The starting design was a 115-residue nanobody set against a largely helical face of a bacterial DUF86 domain-containing protein. All structures and shifts in binding described here were computed, and none was checked by experiment.

Target sequence: MPIEPDDVVLNKAAIIERSLRRVREEYAADPELRNFTHIDAMTLNIERACQAAIDLALHVVSVRHLGMPQSSGDAFKLLNRAGLLSVKISAAMSSMTGFRNIAVHEYQDLSLEVLHSIAEAGWLDLVAFCREMGVEIRI

Starting nanobody: QLQLVESGGGLVQAGGSMRLSCAASRNIDNYLVGWHRQAPGKQRELVAKIYGSVTIYADSVKGRFTISRDNTKNTVYLQMNSLKVEDTAVYYCAAHKLFRELAYWGQGTQVTVSS

This is the structural model for those sequences.
């Protein structure tokens, strides 16, 4: 079903790949999340990966004429409705937009448990998102 | 609301084995599901957690405990082998929504390891 990804999709996927590699690198250096320098670098790169995924989704919605999203989370729902994104990954990516909003606005309220879960497992959902959009990335 | 019910706990001799089950009231594919334990007078600690192909274990249980899931039954298992007296605790199942601070907890099941 998916056709060859265009340059924008490839660019956004590359940002996701680089950002997730940095998240895992920083987590490996401070797995107990005790060092604010490592935590800050992790958080920045999680936000970058999330924003690039949102941008990628919005781009595909636009070029495929899938509707007008009312929010960032809407983009993933439109992709699922069009058969371009599985139900599981659409739901996962919609949850991700909630984290991105917290990371931007309420940095001091950011949960270490959430950071642990993203560094340990959440990156899998972003890799799967890229794959469903036609791009294999390696973390 | 997601509900989690633990089962399988009880009394076991040191060196023995036991399997805990955590039954969820609905689909848990998008949850990071894990086992935590709390021994008397101690803080609750992570034992193991699973999401997709990723499993994470506390150092104290590596090589002895195995976490697994059966998504057709909405159930997560903890196989505990080579049990030690130090493994005595109430074991809790928890399901965490990734990217959000949203967690559901079971009521716990007692595991007692006798020497």
């Amino acid at each position: 079903m998916p056709i060859e990804p265009d340059d924008v999709v490839l660019n956004k996927a590359a940002i996701i790949e680089r950002s997730l590699r940095r998240v895992r690198e920083e987590y490996a250096a401070d797995p107990e999340l005790r060092n604010f320098t490592h935590i800050d670098a992790m958080t920045l790169n999680i936000e970058r990966a999330c924003q690039a995924a949102i941008d990628l989704a919005l781009h595909v919605v636009s070029v495929r004429h899938l509707g007008m999203p009312q929010s960032s989370g809407d983009a993933f729902k439109l992709l699922n409705r069009a058969g371009l994104l599985s139900v599981k990954i659409s739901a996962a990516m919609s949850s991700m937009t909630g984290f991105r909003n917290i990371a931007v606005h309420e940095y001091q309220d950011l949960s270490l448990e959430v950071l642990h879960s993203i560094a340990e497992a959440g990156w899998l959902d972003l890799v799967a998102f890229c794959r469903e959009m036609g791009v294999e990335i390696r973390i | 609301q997601l509900q989690l019910v633990e089962s399988g706990g009880g009394l076991v001799q040191a060196g023995g084995s036991m399997r805990l089950s955590c039954a969820a009231s609905r689909n848990i594919d998008n949850y990071l599901v894990g086992w935590h334990r709390q021994a008397p007078g101690k803080q609750r600690e992570l034992v193991a957690k699973i999401y997709g192909s990723v499993t994470i274990y506390a150092d104290s249980v590596k090589g002895r405990f195995t976490i697994s899931r059966d998504n057709t039954k909405n159930t997560v298992y903890l196989q505990m082998n080579s049990l030690k007296v130090e493994d005595t605790a109430v074991y809790y199942c928890a399901a965490h929504k990734l990217f959000r601070e949203l967690a559901y907890w079971g009521q716990g099941t007692q595991v007692t390891v006798s020497s």

Residues are numbered sequentially along each chain, not by an antibody scheme. In CDR1, Leu32 rested on target Ser117. In CDR2, Lys49 and Ile56 met target Glu120, Tyr51 met target Ala121 and Asp125, and Val54 lay against target Leu124. In CDR3, Leu98 covered target Ser117 and Ala121, Phe99 sat among target Met96, Phe99, Ile118 and Gly122, and Glu101 touched target Ser111. Each trial altered the best design so far, termed the baseline.

## Trial 1: positions 29 and 97

The changes p.Asp29Leu and p.Lys97Gln replaced residues that only grazed target Lys88 and Ser95, respectively. Against the baseline, predicted binding gave a large advantage to the variant, and both changes were kept. Leu29 packed against target Lys88, which also gained hydrogen bonds from binder Asn30 and Tyr51. Gln97 stayed peripheral, and binder Leu98 stopped packing against target Ser117. Leucine may suit the lysine's aliphatic stem, although neither change was tested alone.

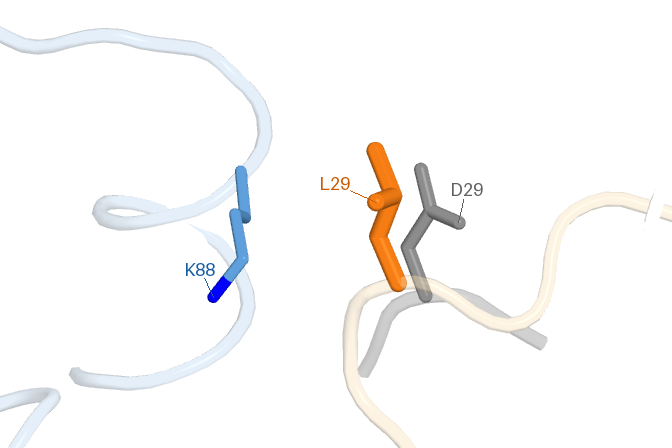
The p.Asp29Leu change beside target Lys88, with the old side chain gray, the new one orange and target residues blue. Only one of the repeated predictions is pictured each time, with dashes for its possible hydrogen bonds; some don't hold up in repeat predictions, and the text doesn't count them.

## Trial 2: positions 32 and 98

Here p.Leu32Tyr altered the contact with target Ser117, while p.Leu98Phe replaced a residue lying on target Ala121 and Gly122, with a backbone hydrogen bond to Ser117. Modelled binding was far inferior to that of the baseline, which was retained. The variant could not be placed reliably, perhaps because one or both rings lacked room against the helix.

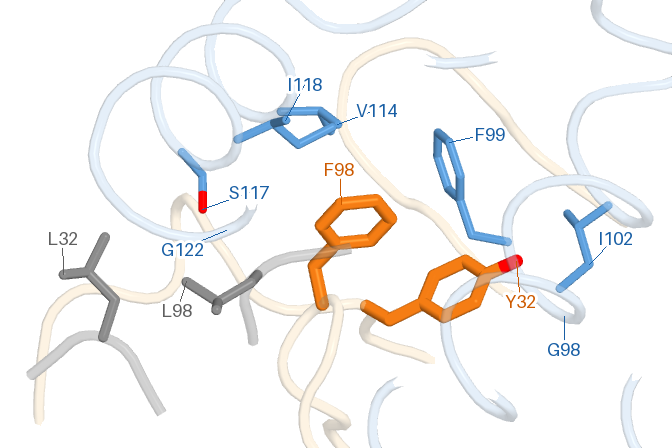
The p.Leu98Phe and p.Leu32Tyr changes, with target residues including Ser117, Ile118 and Gly122.

## Trial 3: position 49

The change p.Lys49Leu removed the lysine that formed a salt bridge with target Glu120. The variant was predicted to associate far less readily than the baseline and was discarded. No dependable binding geometry emerged. Leucine cannot compensate a carboxylate, so the charge pair was probably an important anchor.

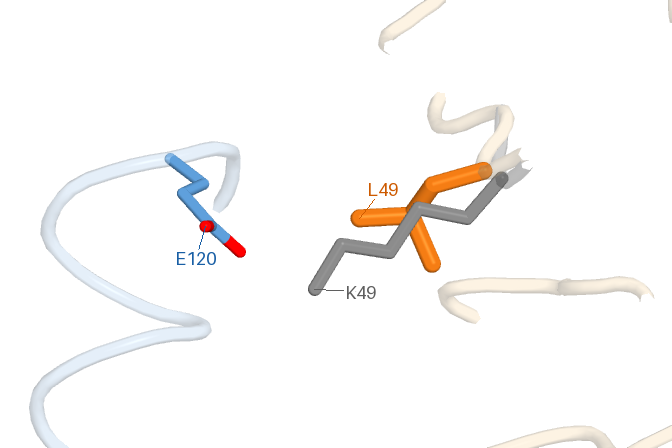
The p.Lys49Leu change near target Glu120, overlaid on the baseline pose.

## Trial 4: positions 30 and 98

This trial paired p.Asn30Ile, at a residue hydrogen-bonded to target Lys88, with p.Leu98Trp, over target Ala121 and Gly122. In computed binding the baseline held a large advantage, and it stayed. The variant's orientation was uncertain. Loss of the polar amide, crowding by the indole, or both could have been responsible.

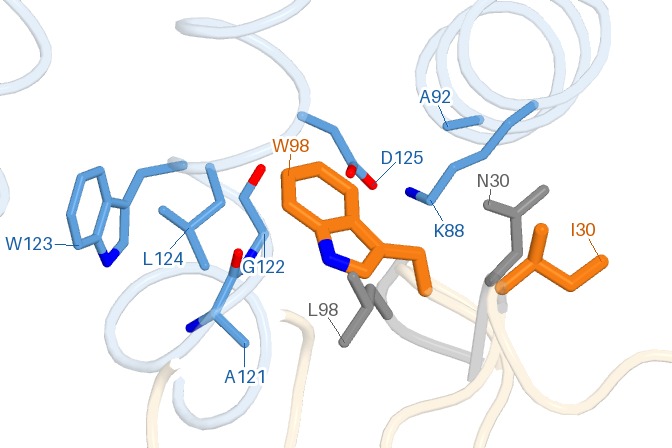
The p.Leu98Trp and p.Asn30Ile changes on the baseline pose, with target residues including Lys88, Ala121 and Gly122.

## Trial 5: position 99

With p.Phe99Met, a flexible chain replaced the ring lodged among target Met96, Phe99, Ile118 and Gly122. Set against the baseline, the variant showed far inferior predicted binding and was dropped. It adopted no convincing position, suggesting that hydrophobicity alone was insufficient and that this pocket preferred a broad, rigid ring.

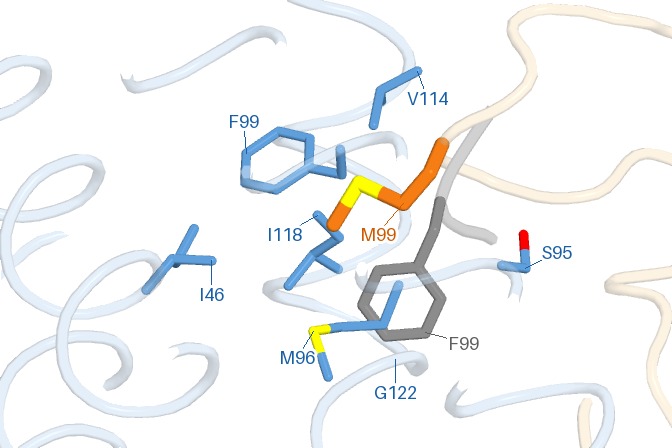
The p.Phe99Met change on the baseline pose, amid target residues including Met96, Phe99 and Ile118.

## Trial 6: position 98

The change p.Leu98Pro replaced the leucine over target Ala121 and Gly122. The variant was expected to associate more readily than the baseline and took its place. Proline preserved that packing and the backbone hydrogen bond to target Ser117. Binder Phe99 now reached target Leu126, and binder Glu101 reached target Val114. Meanwhile binder Asn30 kept only its bond to the backbone of target Lys88, and binder Tyr51 lost contact with target Leu124. Because proline restricts backbone rotation, it may have held CDR3 in a favorable shape.

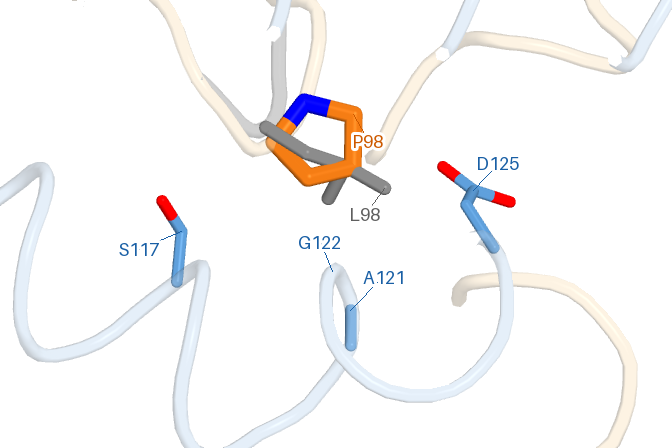
The p.Leu98Pro change with target Ser117, Ala121, Gly122 and Asp125.

## Trial 7: position 98

In p.Pro98Ser, a small polar residue replaced the ring resting on target Ala121 and Gly122. The binding prediction strongly favored the baseline, so proline remained. No trustworthy complex was obtained. Serine offers neither the rigidity of proline nor the nonpolar surface that proline shares with leucine, which may explain the difference.

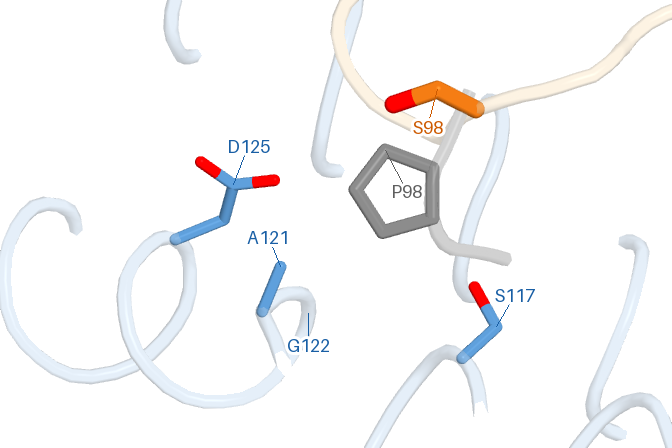
The p.Pro98Ser change with target Ser117, Ala121, Gly122 and Asp125.

## Trial 8: positions 51 and 56

The changes p.Tyr51Pro and p.Ile56Val both fell in CDR2. The tyrosine had packed against target Ala121 and Asp125, hydrogen-bonding to the latter, while the isoleucine touched target Glu120. Computed binding was far inferior to the baseline's, and neither change was kept. The variant's placement was unresolved. Proline removed the phenol and may have distorted the backbone, but the shorter valine could also have contributed.

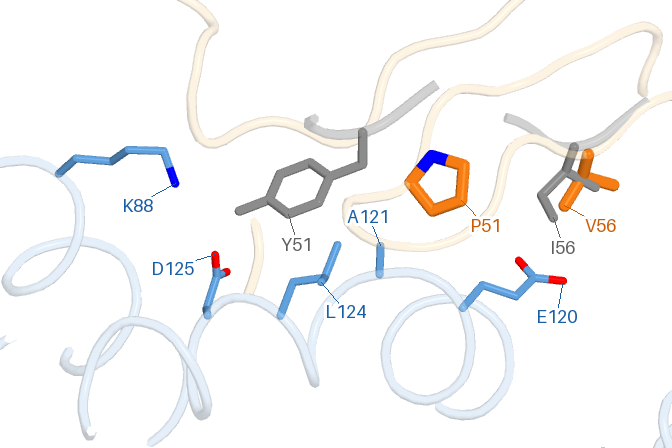
The p.Tyr51Pro and p.Ile56Val changes on the baseline pose, with target residues including Glu120, Ala121 and Asp125.

## Trial 9: positions 54 and 98

Here p.Val54Ile enlarged the residue against target Leu124, and p.Pro98Tyr enlarged the one against target Ala121 and Gly122. The variant was predicted to associate much less readily than the baseline and was set aside. It found no well-defined position. As in the earlier pairs, an aromatic residue at binder position 98 may have been too bulky, though its effect was not isolated.

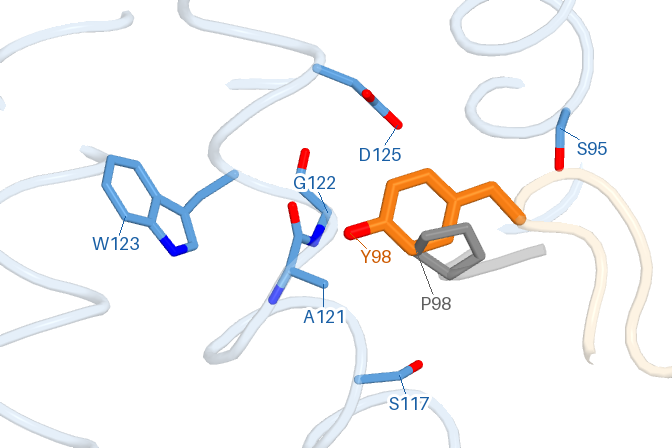
The p.Pro98Tyr change on the baseline pose, with target residues including Ser117, Ala121 and Gly122.

## Trial 10: position 99

The change p.Phe99Trp extended the ring surrounded by target Met96, Phe99, Ile118, Gly122 and Leu126. In predicted binding the advantage went to the variant, which became the baseline. Tryptophan kept those contacts, added target Cys50 and Ser95, and formed a hydrogen bond to target Asp125. The indole probably filled the pocket more completely while supplying a donor that phenylalanine lacks.

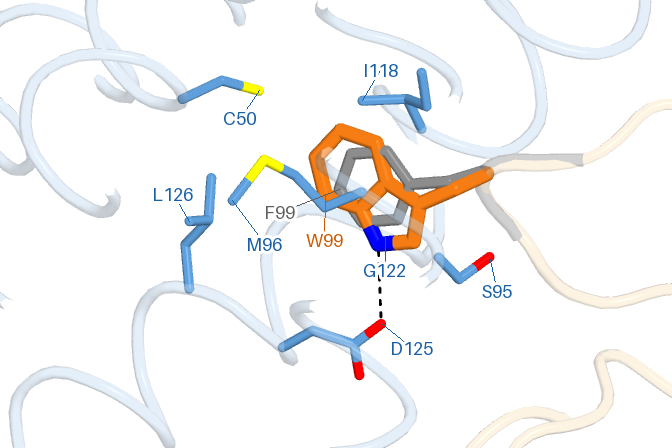
The p.Phe99Trp change among target residues including Cys50, Ser95, Met96 and Asp125.

## Trial 11: position 97

With p.Gln97Arg, a positive charge was placed where glutamine had brushed target Ser95. Modelled binding was essentially indistinguishable from the baseline's, so glutamine stayed. Arginine made only glancing contact with target Ala91 and Ser95, consistent with a position at the rim of the interface.

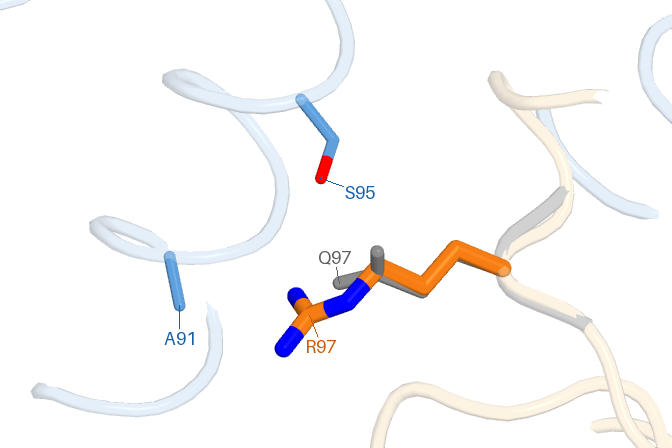
The p.Gln97Arg change beside target Ala91 and Ser95.

## Trial 12: positions 54 and 56

The changes p.Val54Pro and p.Ile56Arg replaced residues lying against target Leu124 and Glu120, respectively. The variant was expected to associate far less readily than the baseline and was not pursued. Pro54 still touched target Leu124, and Arg56 formed a salt bridge with target Glu120, so the contacts did not explain the result. Backbone strain or competition with binder Lys49 remained possible.

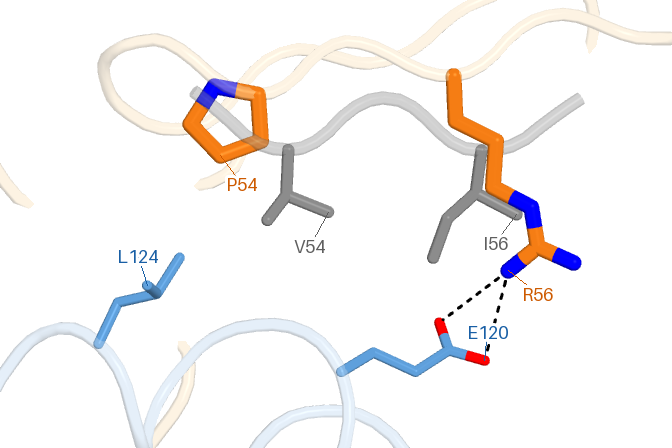
The p.Val54Pro and p.Ile56Arg changes with target Glu120 and Leu124.

## Trial 13: positions 51 and 99

Together, p.Tyr51Phe and p.Trp99Phe kept aromatic rings at positions that had each hydrogen-bonded to target Asp125. Computed binding favored the baseline by a wide margin, and it was retained. The variant could not be positioned with confidence. Since binder Phe99 had been tolerated alongside Tyr51, the further loss of the tyrosine hydroxyl probably mattered.

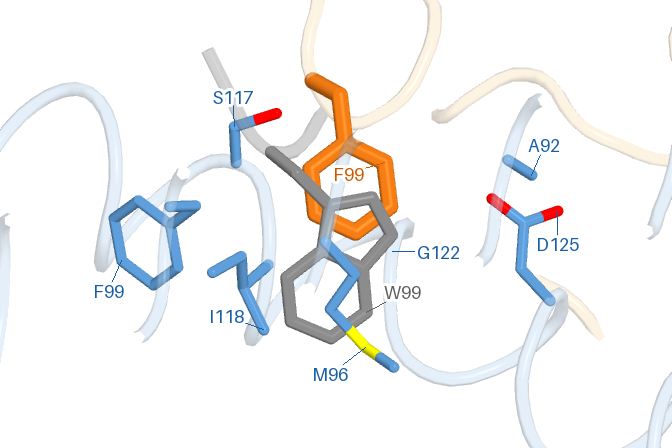
The p.Trp99Phe change with target residues including Met96, Ile118 and Asp125.

## Trial 14: position 30

The change p.Asn30Asp replaced a residue hydrogen-bonded to the backbone of target Lys88. Predicted binding was inferior to the baseline's, and asparagine stayed. Asp30 only skimmed that lysine, and binder Leu32 lost its packing against target Ser117. An aspartate side chain cannot donate to a backbone carbonyl, which may have outweighed any attraction to the lysine's charge.

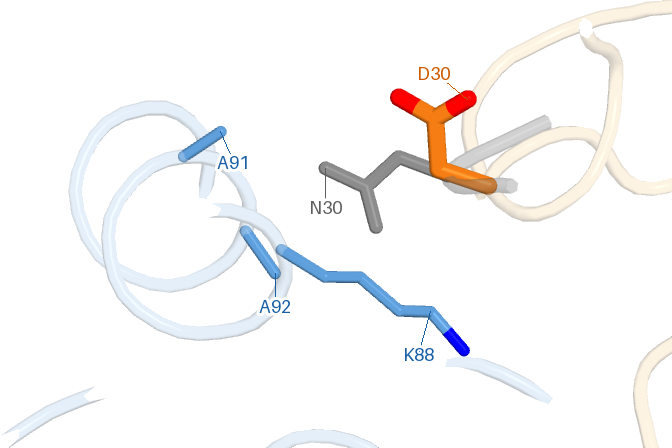
The p.Asn30Asp change beside target Lys88, Ala91 and Ala92.

## Trial 15: positions 32 and 99

This trial combined p.Leu32Tyr, against target Ser117 and Ala121, with p.Trp99His, in the pocket around target Met96 and Ile118. The variant was predicted to associate far less readily than the baseline, which stood. No reliable arrangement was found. The smaller, more polar histidine may have underfilled the pocket, or tyrosine may have crowded the helix.

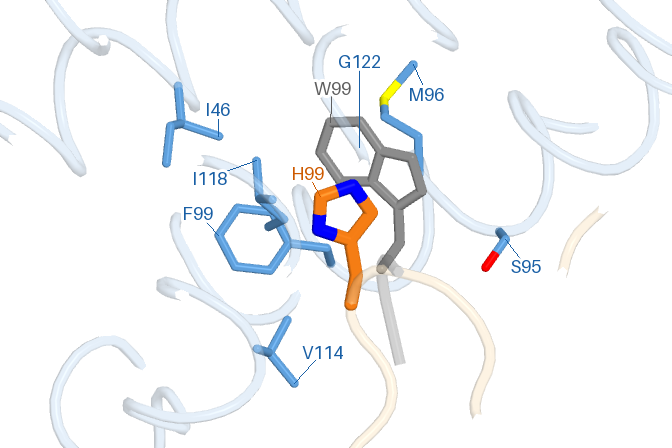
The p.Trp99His change on the baseline pose, with target residues including Met96, Phe99 and Ile118.

## The resulting design

The highest-ranked design was that of trial 10, carrying p.Asp29Leu, p.Lys97Gln, p.Leu98Pro and p.Phe99Trp. Its interface was modelled with confidence, and its predicted binding was far better than that of the starting design.

Final nanobody: QLQLVESGGGLVQAGGSMRLSCAASRNILNYLVGWHRQAPGKQRELVAKIYGSVTIYADSVKGRFTISRDNTKNTVYLQMNSLKVEDTAVYYCAAHQPWRELAYWGQGTQVTVSS

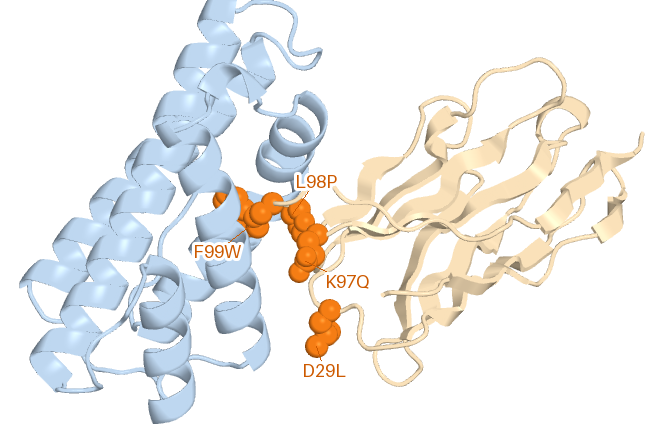
The whole final complex, with the target pale blue, the binder pale orange and side chains differing from the start as orange spheres.

The predictions favored a large aromatic residue at binder position 99, ideally tryptophan, to fill the target's hydrophobic pocket and reach its Asp125. Beside it, position 98 was best served by compact, rigid proline. In CDR2, they favored Lys49 opposite target Glu120 and Tyr51 donating to target Asp125, supported by aliphatic Val54 and Ile56. In CDR1, the preferred design placed nonpolar Leu29 and the neutral amide of Asn30 at target Lys88, with Leu32 against target Ser117 and Ala121. Position 97 accepted glutamine or arginine about equally.

Single changes to the binder argued against leucine at 49, aspartate at 30, serine at 98 and methionine at 99. Aromatic residues at 32 or 98, proline at 51 or 54, arginine at 56 and histidine at 99 also accompanied much weaker predicted binding, but only in paired changes, so those cautions were less certain.